A nanobody against a DUF3168 domain: side chains on a helix, strand and loop surface

The target is a DUF3168 domain-containing protein, and the binder is a nanobody. The nanobody covers a mixed surface made of stretches of two helices, a short piece of strand, and the loops around them. Small residues such as threonine, alanine and glycine dominate, with a few greasy side chains and some charged glutamates and arginines among them. Everything here, structures and binding effects alike, was computed, not measured in a laboratory. Residues are numbered sequentially along each chain shown.

Target sequence: MSHLRQQIRERAATTLTGLSTTGSNVFQSRTYPLERASLPGICIFTNEETSEIQSQGNPRNIQKILSLSIQGFASSSTGVDDTLDTISKEVEIAMQGDIRLNNLAQDSYLSETSISISGEGEKEIGSVTLTYTVIYQHAENNPGAAL

Starting nanobody: QVQLQESGGGLVQAGGSLRLSCAASGSTDSIPKMGWYRQAPGKEREFVAGITLALFTEYADSVKGRFTISRDNAKNTVYLQMNSLKPEDTAVYYCAVEEYEWDDDGGFPRVSRTYWGQGTQVTVSS

Predicted complex (target, then binder):
């Protein structure tokens, strides 16, 4: 059984598949594959994670606080900001409908939104990063199974 | 393996209503897309309606405004409420679900498998 962090990333990709604006362009990658995929689309990846002891003994219960990034990408000669805001709205609705991420997590919530537009590379690409805080627990010796 | 069980078909007069259901069982932990297709005698199977795990919907133009798709994620069950039925809606209705995988080469998505139900007959008499 894979690590819960991987299962959470995969569940988020499942939940975000088929949104109206991005369709099936949902990639589990830290970079958007511009040469191989059309826009608009989404990248999903994990970042920092902290661990906290929740019990004593052996094994202990460990709480994890995971940073999960959901990054939307769009390109447009006009209305890039509107497209990014639409992606954000759809992602927020979808994630709110799956707060526990198929019971892999105890909670998840949007903790930061960052918007960036680049004109470099002869093409205007806009991105929005929705950073979700995901809280999950596991036995210290079993990081593939949620408590 | 995913198993699909459709129900709710039957015979109804034009202008009537039917509600189809399709329950998914087996390895159903994550089913991103569920939907309905139909096939009339002598015709190719055609898309009717789809719904995602996040409850985003899509409809064929021929059924917009008359059919409503919904989904109960706790039961892995999709429903199709069919109102204002016409003789042209007569067909075998198939539930379908798509299973997705993401590859190790850049995390690209693909439909790894499509599962089909056995079908349920809907007959609309004039």
């Amino acid at each position: 059984m894979s690590h819960l962090r991987q299962q959470i990333r995969e569940r988020a990709a499942t939940t975000l598949t088929g949104l109206s604006t991005t369709g099936s362009n949902v990639f589990q990658s830290r970079t958007y594959p511009l040469e191989r995929a059309s826009l608009p689309g989404i990248c999903i990846f994990t970042n920092e994670e902290t661990s906290e002891i929740q019990s004593q003994g052996n094994p202990r219960n460990i709480q994890k606080i995971l940073s999960l990034s959901i990054q939307g990408f769009a390109s447009s000669s006009t209305g890039v900001d509107d497209t990014l805001d639409t992606i954000s709205k759809e992602v927020e609705i979808a994630m709110q409908g799956d707060i526990r991420l198929n019971n892999l997590a105890q909670d998840s919530y949007l903790s930061e939104t960052s918007i960036s537009i680049s004109g470099e590379g002869e093409k205007e690409i806009g991105s929005v990063t929705l950073t979700y805080t995901v809280i999950y627990q596991h036995a210290e010796n079993n990081p593939g199974a949620a408590l | 393996q995913v198993q699909l069980q459709e129900s709710g078909g039957g015979l109804v007069q034009a202008g009537g209503s039917l509600r189809l259901s399709c329950a998914a069982s087996g390895s159903t932990d994550s089913i991103p897309k569920m939907g309905w297709y139909r096939q009339a005698p002598g015709k190719e199977r055609e898309f009717v309606a789809g719904i995602t795990l996040a409850l985003f919907t899509e409809y064929a133009d021929s059924v917009k405004g008359r059919f409503t798709i919904s989904r109960d994620n706790a039961k892995n069950t999709v429903y199709l409420q069919m109102n204002s039925l016409k003789p042209e809606d007569t067909a075998v209705y198939y539930c379908a679900v798509e299973e997705y995988e993401w590859d190790d080469d850049g995390g690209f998505p693909r439909v790894s498998r499509t599962y089909w139900g056995q079908g349920t007959q809907v007959t609309v008499s004039s």

In the starting model, the nanobody's CDR1 placed P32 against target T14 and T17. In CDR2, T52 met target G18, L53 met T14 and T15, A54 met A94, and F56 met L19 and E90. CDR3 did the most. Its Y100 lay on target T17, and its W102 lay on A13 and Q28 while its side chain hydrogen-bonded to the backbone of V26. D105 formed a salt bridge with R36, G107 paired backbone to backbone with Q28, F108 covered F27, P33 and R36, and P109 covered V26 and F27.

The first variant carried S30G+K33I, both in CDR1. S30 had only grazed target T14, and K33 had no lasting contact. The pair is predicted to be beneficial, and both mutations were carried forward. G30 lightly met target R11 and T14, I33 lightly met T17, and the D105 salt bridge with R36 disappeared. Perhaps an apolar side chain suits position 33 better than a lysine with no partner, though such slight contacts explain little.

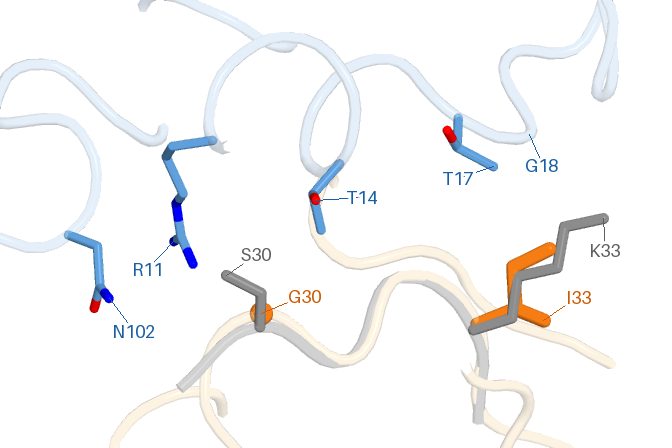
S30G and K33I near target residues R11, T14, T17, G18 and N102, with the old side chains in gray, the new ones in orange and the target's residues in blue. Each close-up shows one of several predicted models, with close polar atoms joined by dashes; a bond that most other predictions lack is treated as absent in the text.

The next variant combined D29Y in CDR1 with T52N in CDR2. D29 had lightly touched target N102, while T52 rested on G18. Predicted affinity decreased. Yet the backbone of Y29 hydrogen-bonded to target R11, and the side chain of N52 bonded to the backbone of T17 while staying against G18. These contacts do not explain the loss, and the two mutations cannot be separated.

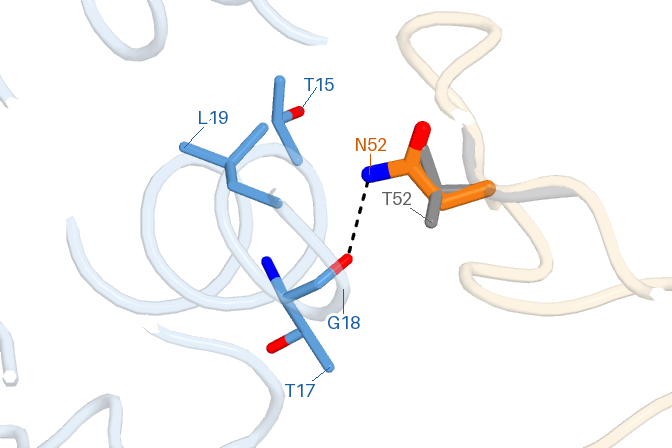
T52N near target residues T15, T17, G18 and L19.

G30I+L53Y+Y100F changed all three CDRs. In the best design so far, G30 grazed target R11 and T14, L53 sat on T14 and T15, and Y100 covered T17 and S24. The combination is computed to be strongly unfavorable. The model gave no reliable placement for it, so there are no new contacts to interpret and no single mutation to blame.

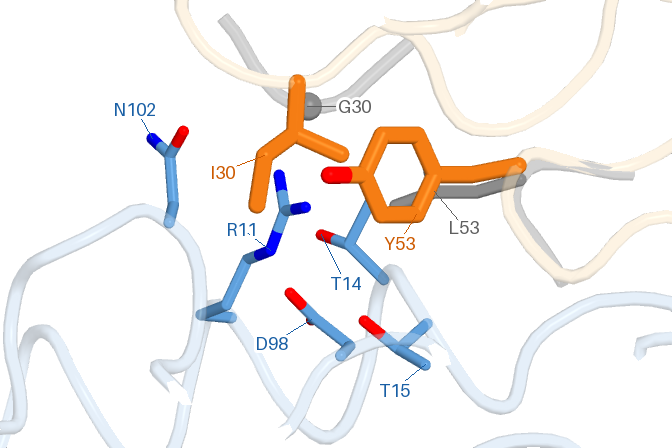
L53Y and G30I, laid onto the earlier design's pose, near target residues R11, T14, T15, D98 and N102.

G30L+I33F+G107F added bulk in CDR1 and CDR3. G30 and I33 had made only light contacts, with target R11 and T14 and with T17 respectively, whereas G107 paired with the backbone of Q28. Computed binding went down sharply. L30 grazed target E10 and T14, F33 lost its contact, and L53 gained one with R11. F107 lay on S29, and the backbone pairing with Q28 was gone. That lost pairing is a likely contributor, though three mutations came together.

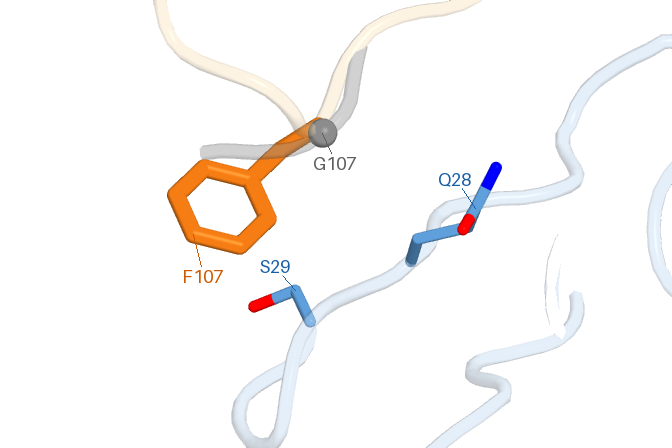
G107F near target residues Q28 and S29.

Y100L+W102F replaced two aromatic residues in CDR3. Y100 covered target T17 and S24, while W102 lay on A13 and Q28 and hydrogen-bonded to the backbone of V26. The result was a large predicted loss. No dependable pose was obtained, so the contacts cannot explain it. What can be said is that neither new side chain can form a hydrogen bond, as both old ones could.

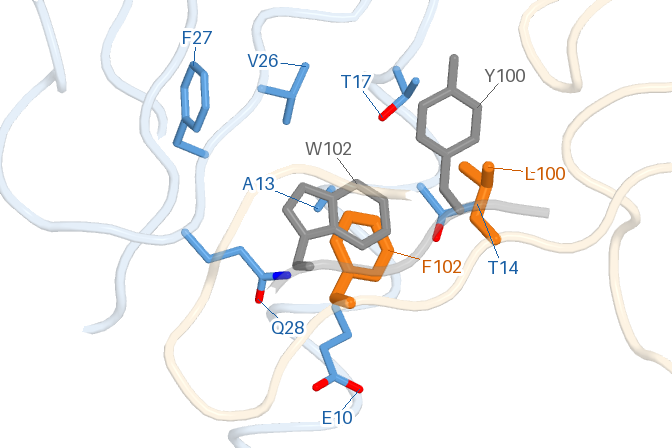
W102F and Y100L near target residues E10, A13, T14, T17, V26, F27 and Q28.

F108K+P109L altered the far side of CDR3, where F108 covered target F27, P33 and R36, and P109 covered V26 and F27. The pair is predicted to be strongly deleterious. K108 hydrogen-bonded to target N25 and kept F27 but left P33 and R36. L109 moved onto T17 and paired with the backbone of V26, while W102 lost its own bond there. A positively charged lysine probably suits a site beside the target's R36 poorly.

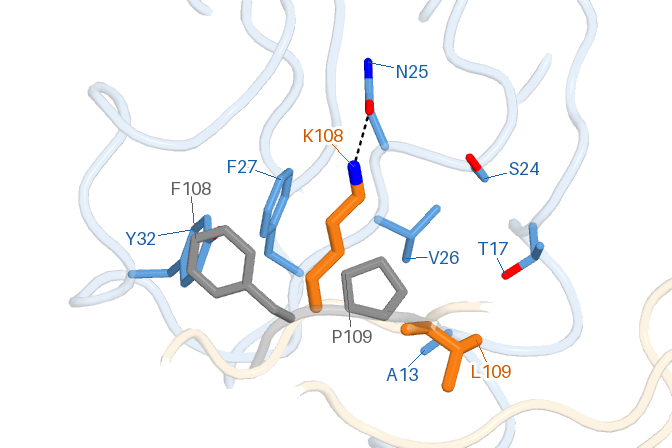
F108K and P109L near target residues A13, T17, S24, N25, V26, F27 and Y32.

T52N+A54R+Y100H spanned CDR2 and CDR3. The original residues met target G18 (T52), A94 (A54), and T17 and S24 (Y100). Predicted affinity decreased greatly. The modelled pose was too uncertain to show what replaced those contacts. Arginine is far larger than the alanine it replaced, which may matter, but the three effects remain tangled.

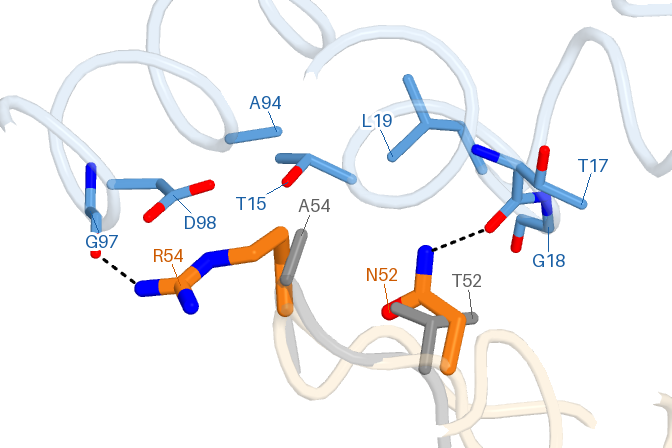
A54R and T52N near target residues T15, T17, G18, L19, A94, G97 and D98.

Y100T+F108Y tested a small polar residue at one CDR3 position and an added hydroxyl at another. Y100 had covered target T17 and S24, and F108 had covered F27, P33 and R36. The variant is computed to be unfavorable. Y108 kept all three of its contacts, but T100 held none, W102 lost its bond to the backbone of V26, and P109 came away from V26. Threonine is probably too small to replace the tyrosine ring.

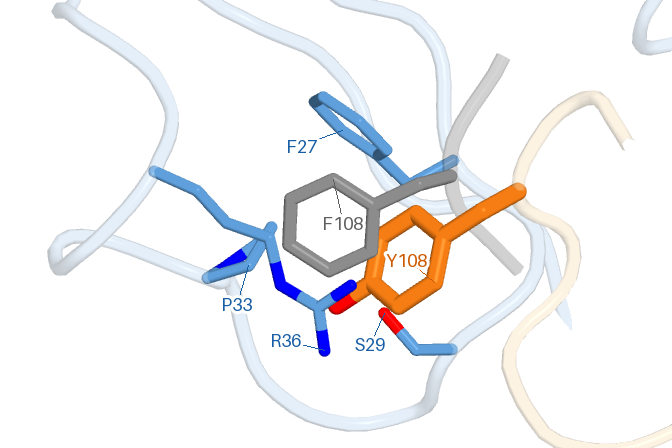
F108Y near target residues F27, S29, P33 and R36.

T52S+F56N+P109Y touched CDR2 twice and CDR3 once. T52 met target G18, F56 met L19 and E90, and P109 met V26 and F27. Together they are predicted to be strongly deleterious. S52 stayed on G18, N56 exchanged its contacts for a bond to the backbone of G18, and Y109 bonded to T14. W102 gained E10 but lost its bond to V26. Polar asparagine likely makes a poor partner for greasy L19.

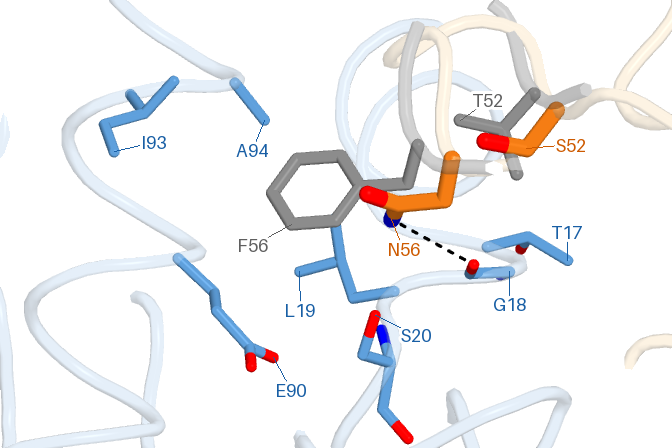
F56N and T52S near target residues T17, G18, L19, S20, E90, I93 and A94.

T52L+G106S paired a CDR2 mutation with one in CDR3. T52 rested on target G18, and G106 lightly touched Q28 and S29. Computed binding fell by a large margin. Without a trustworthy pose, the contacts offer no reason, and the two mutations share the result.

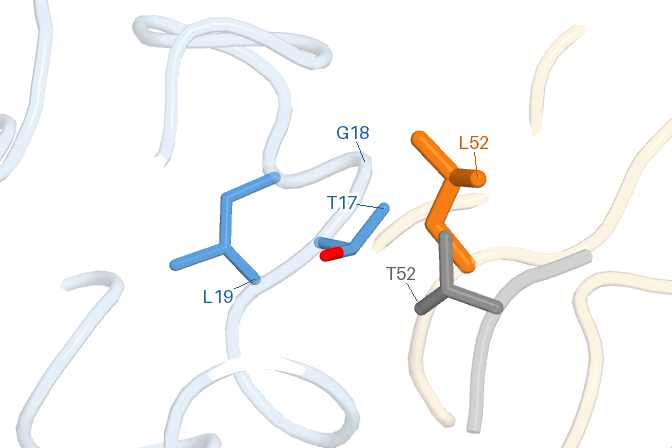
T52L, laid onto the earlier design's pose, near target residues T17, G18 and L19.

A54G+Y100L+G106S removed contact area in two places and added a small side chain in a third. A54 met target A94, Y100 met T17 and S24, and G106 grazed Q28 and S29. This too is a large predicted loss with no reliable pose. Losing the tyrosine's ring and hydroxyl may have contributed, but nothing isolates it.

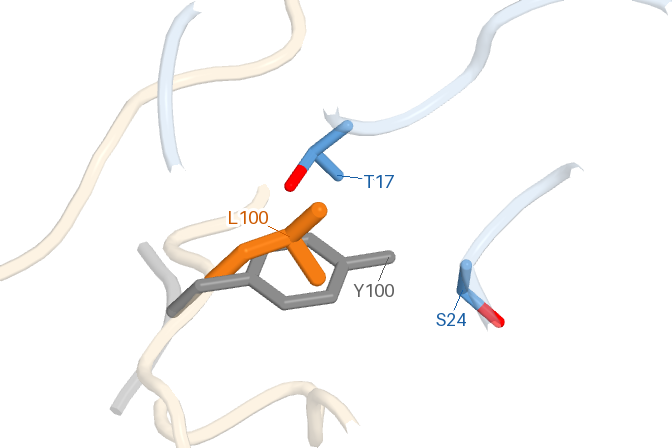
Y100L, laid onto the earlier design's pose, near target residues T17 and S24.

P32A+T52N+F108Y changed one residue in each CDR. P32 lay on target T14 and T17, T52 on G18, and F108 on F27, P33 and R36. Predicted affinity increased, and all three mutations joined G30 and I33 in the best design so far. A32 kept only T17, while W102 gained T14. N52 hydrogen-bonded to the backbone of T17 and stayed on G18, and Y108 held its three contacts. The N52 bond may help, but it also appeared in the weaker variant with D29Y, so the credit stays shared.

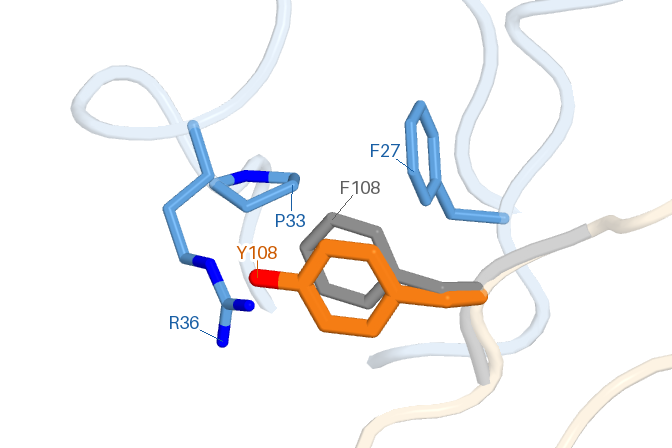
F108Y near target residues F27, P33 and R36.

D29Y+P109E+R110H followed on this new background. D29 now hydrogen-bonded to target N102, P109 covered V26 and F27, and R110 had no lasting contact. The variant is predicted to be deleterious. E109 formed a salt bridge with R36, Y29 touched nothing steadily, and H110 grazed S24 and V26. W102 gained E10 and a bond to T14 but lost its bond to the V26 backbone, F56 gained A94, Y100 lost S24, and Y108 lost F27. The new salt bridge probably did not repay the lost apolar contact.

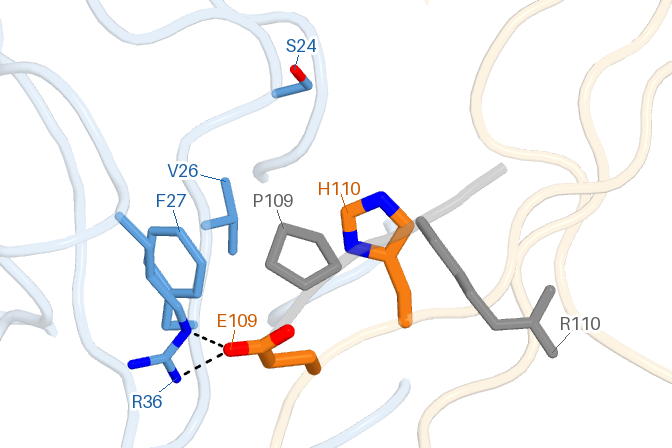
P109E and R110H near target residues S24, V26, F27 and R36.

I31S+F56Y made CDR1 and CDR2 more polar. I31 had grazed target T14, and F56 had covered L19, E90 and I93. Computed binding went down. S31 lost its light contact. Y56 kept L19 and E90 and bonded to the backbone of E90, but gave up I93. Trading apolar contact for a hydrogen bond may have been a poor exchange here.

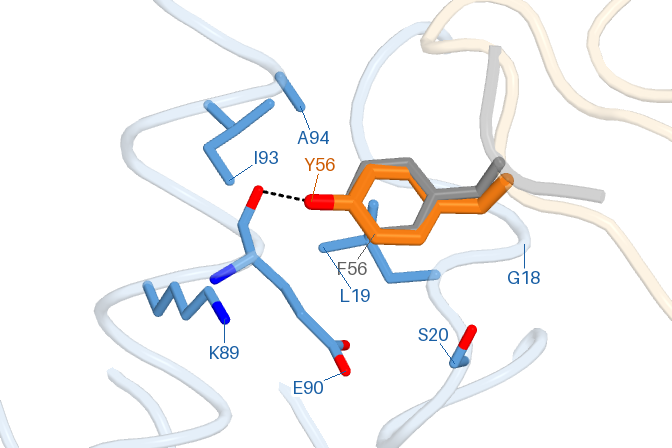
F56Y near target residues G18, L19, S20, K89, E90, I93 and A94.

W102F+Y108Q removed two large CDR3 side chains. W102 covered target A13, T14 and Q28 and bonded to the backbone of V26, while Y108 covered F27, P33 and R36. The pair is computed to be strongly unfavorable. F102 met only E10. Q108 kept F27 and bonded to the backbone of S24. D105 regained its salt bridge with R36, and G106 paired with the backbone of Q28, but D29, A32 and N52 lost contacts with N102, T17 and G18. Phenylalanine cannot supply tryptophan's hydrogen bond, a likely part of the loss.

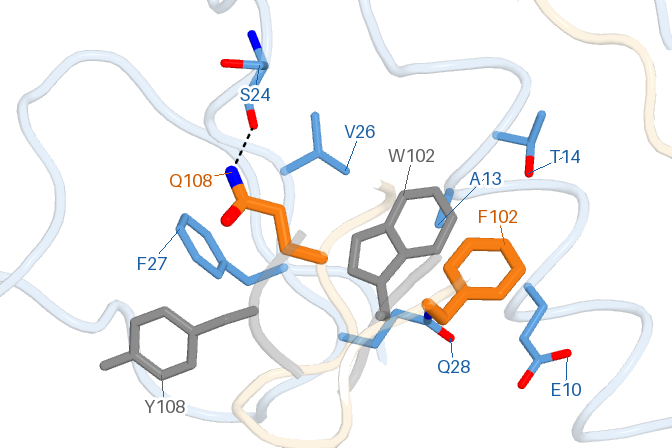
W102F and Y108Q near target residues E10, A13, T14, S24, V26, F27 and Q28.

N52Y+F56E+W102Q altered three well-placed residues. N52 bonded to the backbone of target T17 and lay on G18, F56 covered L19, E90 and I93, and W102 made the contacts just described. A large predicted loss followed, again without a dependable pose. Glutamate at 56 would bring negative charge to a site beside target E90, a plausible but unproven contributor.

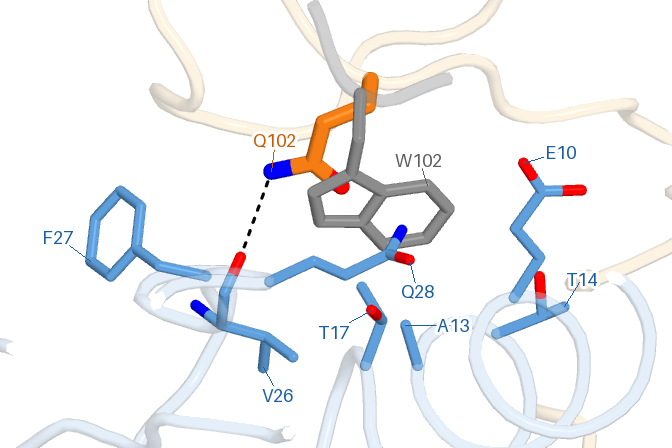
W102Q near target residues E10, A13, T14, T17, V26, F27 and Q28.

D29N+G106L joined a mild CDR1 change to a bulky one in CDR3. D29 bonded to target N102, and G106 grazed Q28 and S29. The pair is predicted to be strongly deleterious. N29 kept its bond to N102, and its backbone added one to R11. L106 only grazed S29 and R36. W102 gained E10 and a bond to T14 but lost its bond to V26, Y100 lost S24, P109 lost V26, and D104 came near like-charged E10. A bulky side chain in place of glycine may have disturbed the loop.

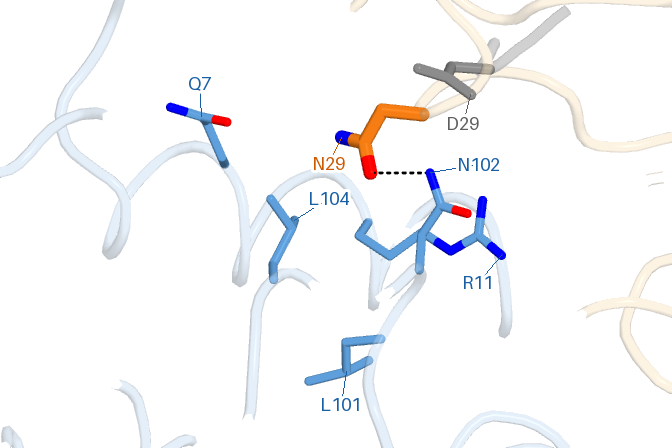
D29N near target residues Q7, R11, L101, N102 and L104.

The best design overall is therefore the one that carries S30G, P32A, K33I, T52N and F108Y. It is predicted to bind better than the starting nanobody, and its modelled interface is confident.

Best design: QVQLQESGGGLVQAGGSLRLSCAASGSTDGIAIMGWYRQAPGKEREFVAGINLALFTEYADSVKGRFTISRDNAKNTVYLQMNSLKPEDTAVYYCAVEEYEWDDDGGYPRVSRTYWGQGTQVTVSS

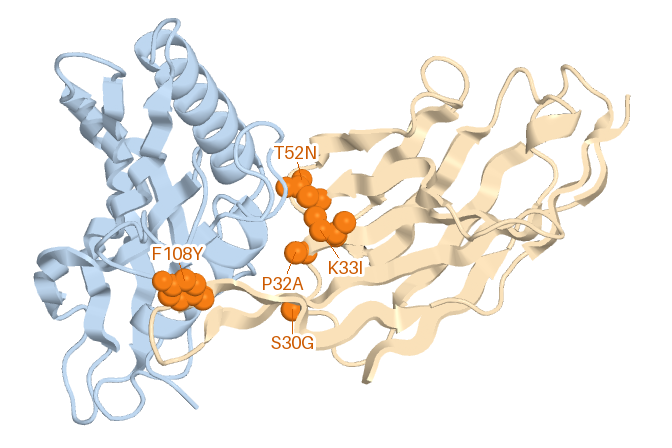
The whole final complex, with the target in pale blue, the binder in pale orange, and the side chains that differ from the start as orange spheres.

The predictions favor a binder that meets this target with a broad aromatic CDR3 and a compact CDR2. At position 102 they favor tryptophan, which covers target A13, T14 and Q28 and bonds to the backbone of V26; phenylalanine and glutamine both appeared only in strongly losing combinations. Tyrosine is favored at 100, over T17 and S24, since every replacement tried there came with a loss. Position 108 wants an aromatic ring over F27, P33 and R36. Phenylalanine and tyrosine both served, while lysine and glutamine came with large losses. Proline at 109, on V26 and F27, was never bettered.

In CDR2, phenylalanine at 56 suits L19, E90 and I93, and polar or acidic substitutes are best avoided. Leucine at 53 and alanine at 54 fit their small neighbors. Asparagine at 52 can bond to the backbone of T17, though its benefit was never isolated. Glycine at 106 and 107 looks worth keeping, as does aspartate at 29, which can reach N102. In most cases mutations were tested together, so these remain leanings, not proofs. The broadest caution is that a new hydrogen bond or salt bridge was often not enough when the established contacts around it were lost.